The target was ribonuclease VapC.

Target sequence: MRVILDTNVLLAALISPHGPPDMIYRAWRAARFELLTSAAQLDELRRVSRYPKLKTLLPAHRIGAMVNNMQRTIVLDVLPPLPEGVEANDPNDAFLLAMAMTGDADYLVTGDRRAGLLQRGHVGRTRIVTPAKFCAEAL

Starting nanobody binder, numbered sequentially rather than by an antibody scheme: QVQLQESGGGLVQPGGSLRLSCAASGTISDSFLVGWYRQAPGKERELVASILIDGTEFYAESVEGRFTISRDNVKNTLYLQMNSLKPEDTAMYYCRDFDSGSWGQGTQVTVSS

Structure prediction before any mutation:
Amino acid sequence: MRVILDTNVLLAALISPHGPPDMIYRAWRAARFELLTSAAQLDELRRVSRYPKLKTLLPAHRIGAMVNNMQRTIVLDVLPPLPEGVEANDPNDAFLLAMAMTGDADYLVTGDRRAGLLQRGHVGRTRIVTPAKFCAEAL
Amino acid sequence: QVQLQESGGGLVQPGGSLRLSCAASGTISDSFLVGWYRQAPGKERELVASILIDGTEFYAESVEGRFTISRDNVKNTLYLQMNSLKPEDTAMYYCRDFDSGSWGQGTQVTVSS
């Protein structure tokens, strides 16, 4: 089972224990599914790790360890443009959809309601679900 | 230094609605993550809902589709709209600012016929 986790799901997992993001992260670390990532997502995580507020929430070594572990999973280097008729509200949504299609993902997990991803429901064979829904269905 | 005060709890019948508020003495508008926890008697405190600075929302499975978290940065207030309440939602509800680690004092929600 191949799963994409939105960057915000990964960050919430490290900050807030006992919620669905934390449960999903631990399930990944227990090899319950394969995580798909990309060079672009890893770069985003590195940039976010330098945000001053995040340094007070998380020691830099925790984000660094997460990035190092993600580099050992499936890392997509090249993301082709989305097919005609597949639209995204912002570049980060287009990026996640491209990862899903390129990596043949089973799930894309996100909490972002503003981007329209959850309303779309799927892209190709990839289902787009909330962290709580993913925990209920796949774990 | 962020002091948090919850309000809006009370007694409500099953199927009813409540809106919890959490007023902050300091600014929570730039907090990276804020949220609501609840604790029923004899149980551990559980995360109910949380919201990131960019508006991304997370919910416990047991409340997703029934509860809505939001924040008003002008009023410096966090909200939890609770619809279709069930007896198992009975608990003390706490708001939390994860940036400061602060907790509120709690507001009781009781769902009973």

All structures and binding effects described here were predicted by computation, and none was measured.

## Mutant 1: L52H

The CDR2 swap L52H was far inferior to the starting design by the score. Binder Leu52 had rested against target Asn8, and with histidine no reliable binding pose emerged. A polar ring may have fitted poorly in place of the aliphatic side chain.

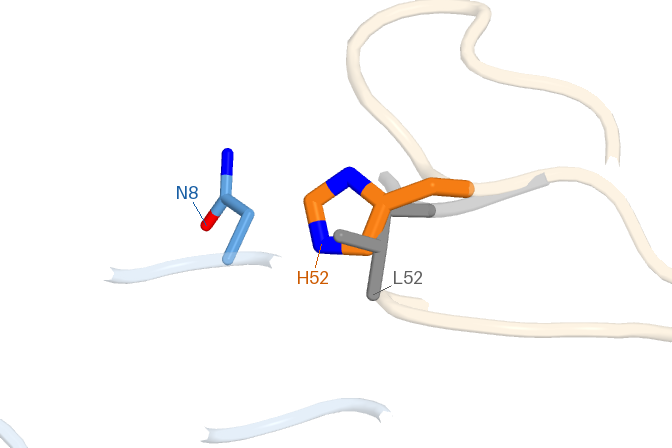
L52H is shown beside target Asn8, with the old side chain gray, the new one orange and the target blue. Here and below, any dashes link polar atoms that lie close in one sampled model; only those that persist from model to model count as bonds in the text.

## Mutant 2: F32Y

F32Y, in CDR1, was superior by the score and became the incumbent. Tyrosine kept phenylalanine's contacts with the hydrophobic target residues Ile15, Leu54 and Leu57, while binder Leu47 gained a backbone hydrogen bond with target His18. The added hydroxyl had no evident partner, so the local contacts did not explain the gain.

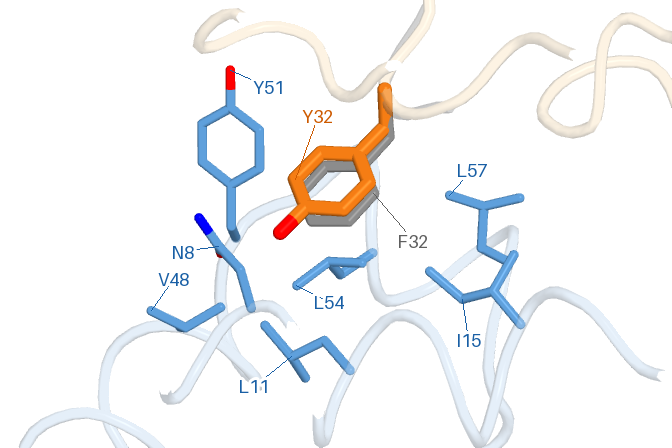
F32Y is shown among target residues including Ile15, Leu54 and Leu57.

## Mutant 3: D54N

The CDR2 swap D54N was about level by the score and was not kept. Asparagine retained the backbone hydrogen bond with target Arg114 but lost aspartate's bond to target Asn8. Binder Thr56 also lost its bond to Asn8 and its contact with target Asp112, suggesting that these interactions contributed little.

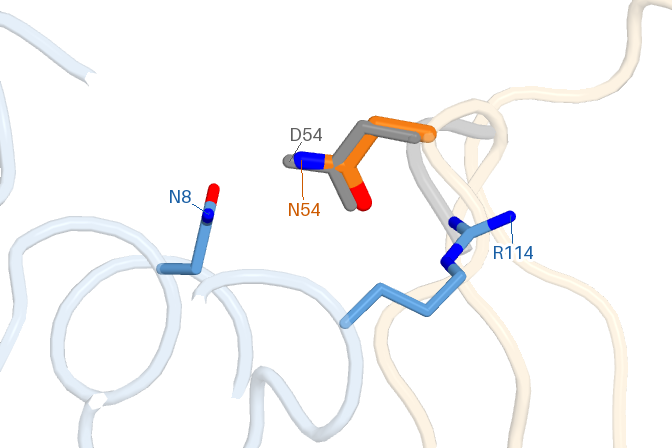
D54N is shown with target Asn8 and Arg114.

## Mutant 4: I53N, G55R and T56F

Together, the CDR2 swaps I53N, G55R and T56F were far superior by the score, and all were carried forward. Where binder Gly55 had only grazed target Arg114, arginine lay against it and formed salt bridges with target Asp90 and Asp112. Binder Phe56 covered target Asn8, Gly111 and Asp112, although the hydrogen bonds from binder positions 54 and 56 to Asn8 were lost. Position 53 made no lasting contact before or after.

Elsewhere, binder Tyr32 gained contact with target Lys53, and binder Glu57 settled against target Arg113. Charge pairing and broader packing plausibly drove the gain, but this mutant could not separate the swaps.

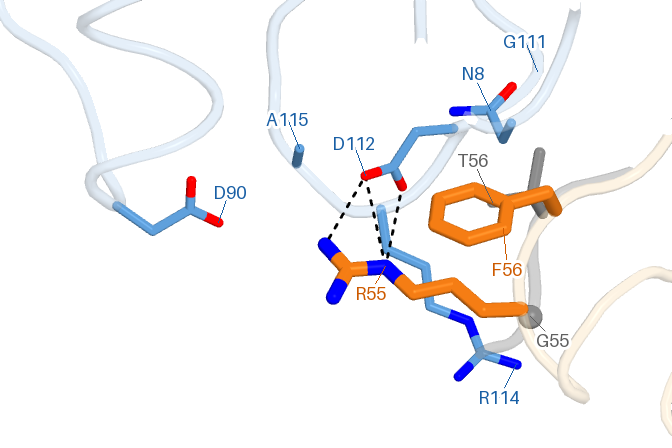
T56F and G55R are shown with target residues including Asn8, Asp90, Asp112 and Arg114.

## Mutant 5: F58N

By the score, F58N in CDR2 was far inferior to the incumbent. Binder Phe58 had occupied a largely nonpolar patch formed by target Asn8, Val9, Ala12, Pro21, Gly111 and Pro131. The mutant could not be placed with confidence, probably because a small amide could not cover that surface.

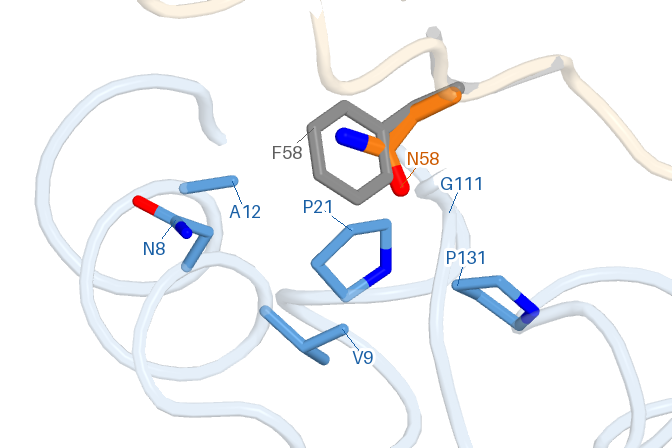
F58N is shown with target Asn8, Val9, Ala12, Pro21, Gly111 and Pro131.

## Mutant 6: E57Y

E57Y, in CDR2, was far inferior by the score. Binder Glu57 had formed a salt bridge with target Arg113 and a backbone hydrogen bond with target Gly111. Tyrosine removed the negative charge, which may explain why the pose became uncertain.

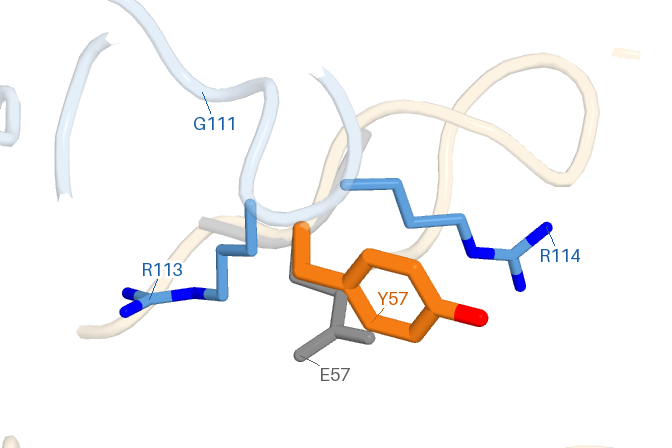
E57Y is overlaid on the earlier design's pose, beside target Gly111, Arg113 and Arg114.

## Mutant 7: Y59L

The CDR2 swap Y59L was inferior by the score. Binder Tyr59 had leaned on target Arg113, whereas leucine merely brushed target Pro20, Arg113 and Ala132. An aromatic ring probably offered the arginine a better packing surface.

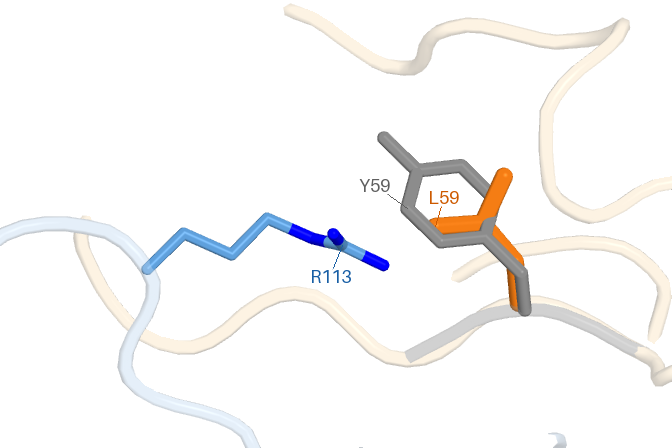
Y59L is shown beside target Arg113.

## Mutant 8: Y32F, R55G and F56T

Combining Y32F in CDR1 with R55G and F56T in CDR2 gave a mutant far inferior by the score. These returns to starting residues removed the salt bridges to target Asp90 and Asp112, and binder Phe58 lost contact with target Gly111. Hydrogen bonds to target Asn8 reappeared, as did a salt bridge between binder Asp99 and target Lys53, but apparently did not compensate. No single swap could be blamed.

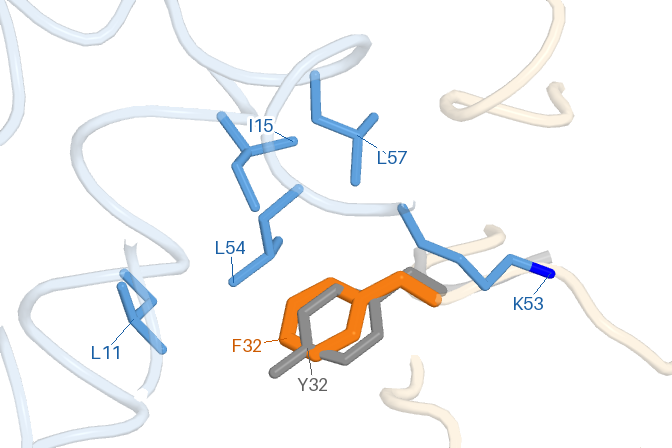
Y32F is shown with target Leu11, Ile15, Lys53, Leu54 and Leu57.

## Mutant 9: Y59R

Y59R, in CDR2, proved far inferior by the score. It put a positive charge where binder Tyr59 had met target Arg113, and no dependable pose was found. Repulsion may have compounded the loss of the ring, consistent with the milder cost of leucine.

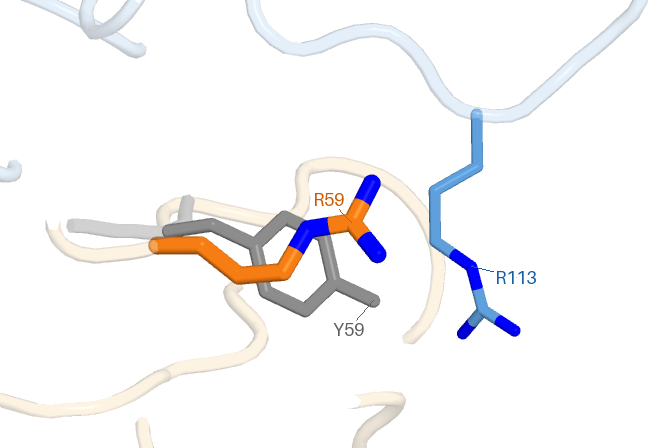
Y59R is shown beside target Arg113.

## Mutant 10: F58Y

The CDR2 swap F58Y was far inferior by the score. Adding only a hydroxyl left the binding pose unresolved. Taken with F58N, this suggested that the patch around target Val9, Ala12, Pro21 and Pro131 preferred a closely fitting, wholly nonpolar side chain.

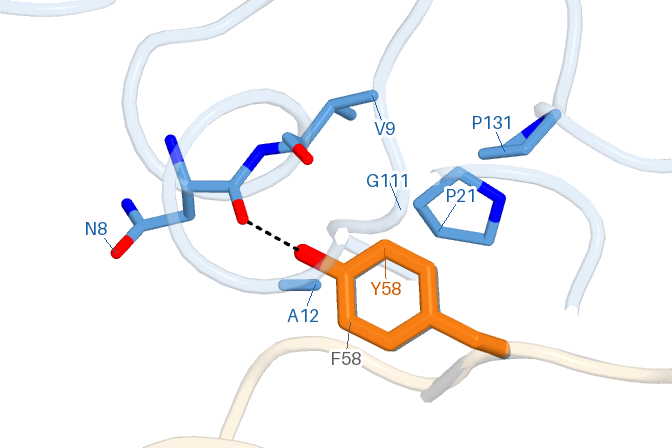
F58Y is shown with target Asn8, Val9, Ala12, Pro21, Gly111 and Pro131.

## Mutant 11: Y32N, L52R and F98Y

Y32N in CDR1, L52R in CDR2 and F98Y in CDR3 were jointly far inferior by the score. In the incumbent, Tyr32 had touched target Lys53, Leu54 and Leu57, Leu52 had met target Asn8, and Phe98 had lain against target Ile15 and Ser16. No credible pose remained. Each swap made a packing residue more polar, a plausible cause, although their separate effects were unknown.

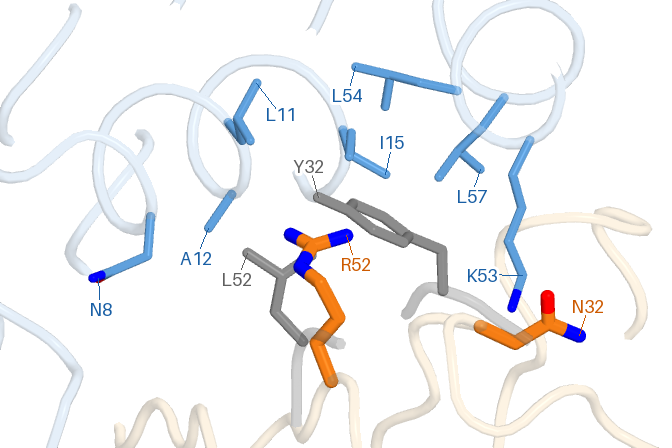
L52R and Y32N are overlaid on the earlier design's pose, near target residues including Asn8, Lys53, Leu54 and Leu57.

## Mutant 12: L52N

By the score, the CDR2 swap L52N was far inferior. Asparagine resembles leucine in size and could in principle hydrogen-bond with target Asn8, yet the binder could not be reliably positioned. Leucine's hydrophobic character therefore seemed to matter.

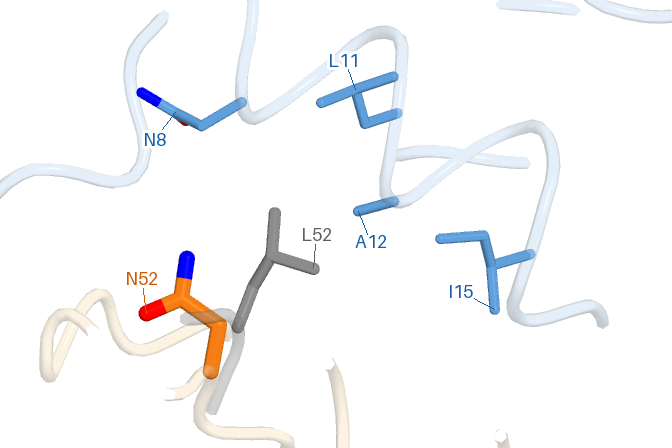
L52N is overlaid on the earlier design's pose, with target Asn8, Leu11, Ala12 and Ile15.

## Mutant 13: L33F

The CDR1 swap L33F was superior by the score and became the incumbent. Binder Leu33 had reached only target Ile15, while phenylalanine also met target Ala12, Ser16 and Leu57. The larger ring probably filled this mostly hydrophobic helical surface better. Binder Arg55 also gained packing against target Asp112.

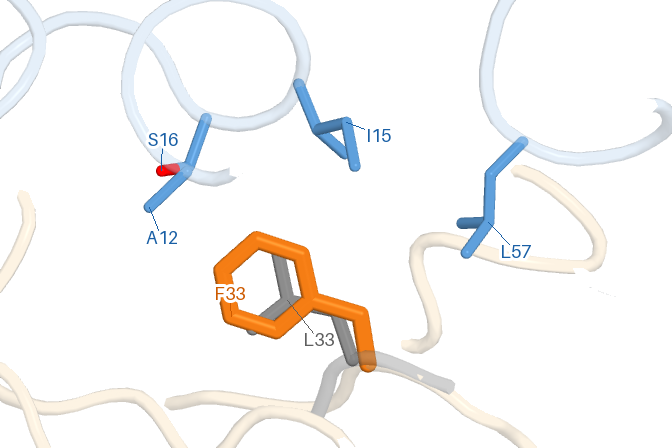
L33F is shown with target Ala12, Ile15, Ser16 and Leu57.

## Mutant 14: L52Y

L52Y, in CDR2, was far inferior by the score. Leucine's contact with target Asn8 gave way to an uncertain pose, as it had with histidine and asparagine. The site appeared to favor a compact, nonpolar side chain.

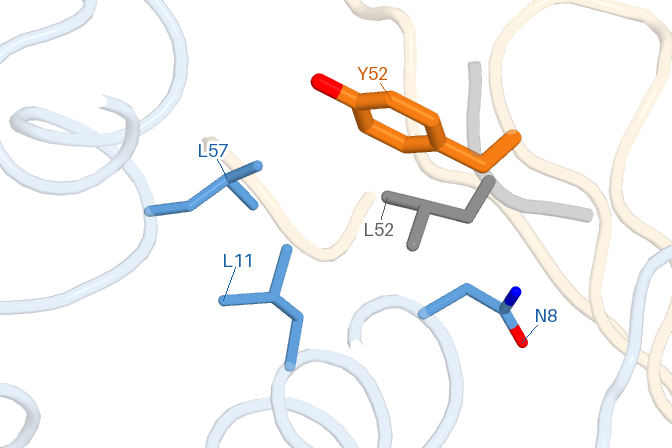
L52Y is overlaid on the earlier design's pose, with target Asn8, Leu11 and Leu57.

## Mutant 15: Y32F, R55Y and Y59I

The mutant carrying Y32F in CDR1 with R55Y and Y59I in CDR2 was far inferior by the score, and yielded no trustworthy pose. The binder lost the Tyr32 hydroxyl, the charge that paired with target Asp90 and Asp112, and the ring beside target Arg113. Any of these losses could have contributed.

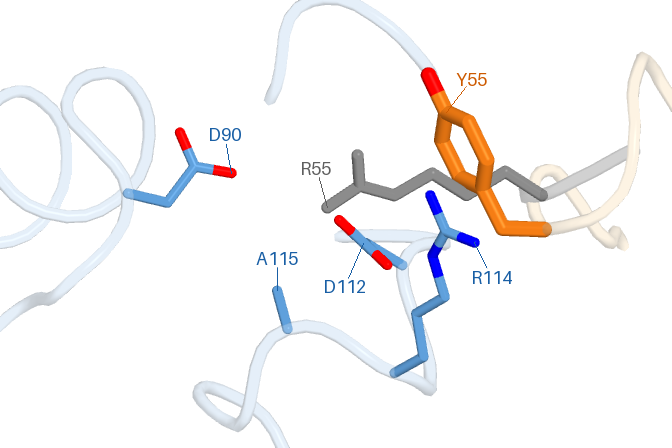
R55Y is overlaid on the earlier design's pose, with target Asp90, Asp112, Arg114 and Ala115.

## Mutant 16: F56I

The CDR2 swap F56I was inferior by the score. Isoleucine still touched target Asn8, Gly111 and Asp112, but binder Phe58 lost contact with Asn8 and Gly111. The ring at position 56 may thus have helped to seat Phe58.

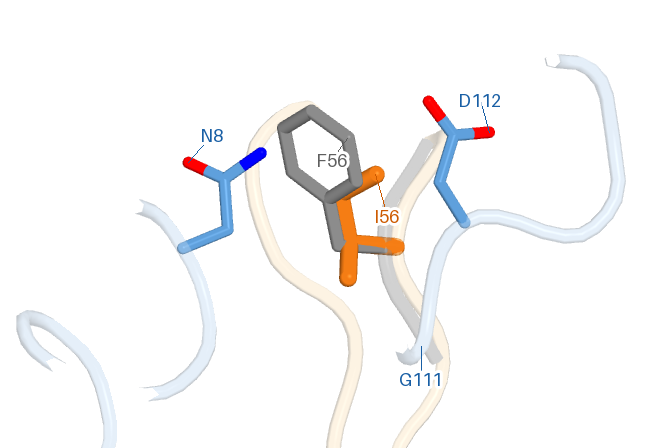
F56I is shown with target Asn8, Gly111 and Asp112.

## Final design and target preferences

The best design was mutant 13, which carried F32Y, L33F, I53N, G55R and T56F. It was far superior to the start by the score, and its interface was predicted with confidence.

Final sequence: QVQLQESGGGLVQPGGSLRLSCAASGTISDSYFVGWYRQAPGKERELVASILNDRFEFYAESVEGRFTISRDNVKNTLYLQMNSLKPEDTAMYYCRDFDSGSWGQGTQVTVSS

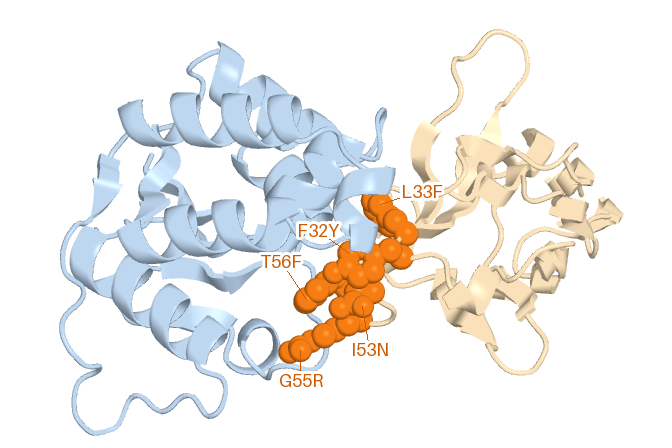
The final complex is shown with the target pale blue, the binder pale orange and side chains that differ from the start as orange spheres.

The predictions favored a CDR2 that combined close packing with complementary charge. Packing came from compact, nonpolar Leu52 beside target Asn8, aromatic Phe56 over target Gly111 and Asp112, and Phe58 on the patch around target Val9 and Pro21. Acidic Glu57 and aromatic Tyr59 suited target Arg113. Basic Arg55 paired with target Asp90 and Asp112, although it was never tested alone.

In CDR1, the predictions favored aromatic Tyr32 and Phe33 against the target helices bearing Ile15 and Leu57. Binder Phe98 extended that coverage, while framework Leu47 bonded to target His18 and framework Glu64 to target Arg113 and Thr130, though their individual importance was untested.

For predicted binding, the changes to avoid were polar or bulky residues at binder position 52, added polarity at 58, loss of the acid at 57, aliphatic replacements for the rings at 56 and 59, and a positive charge facing target Arg113.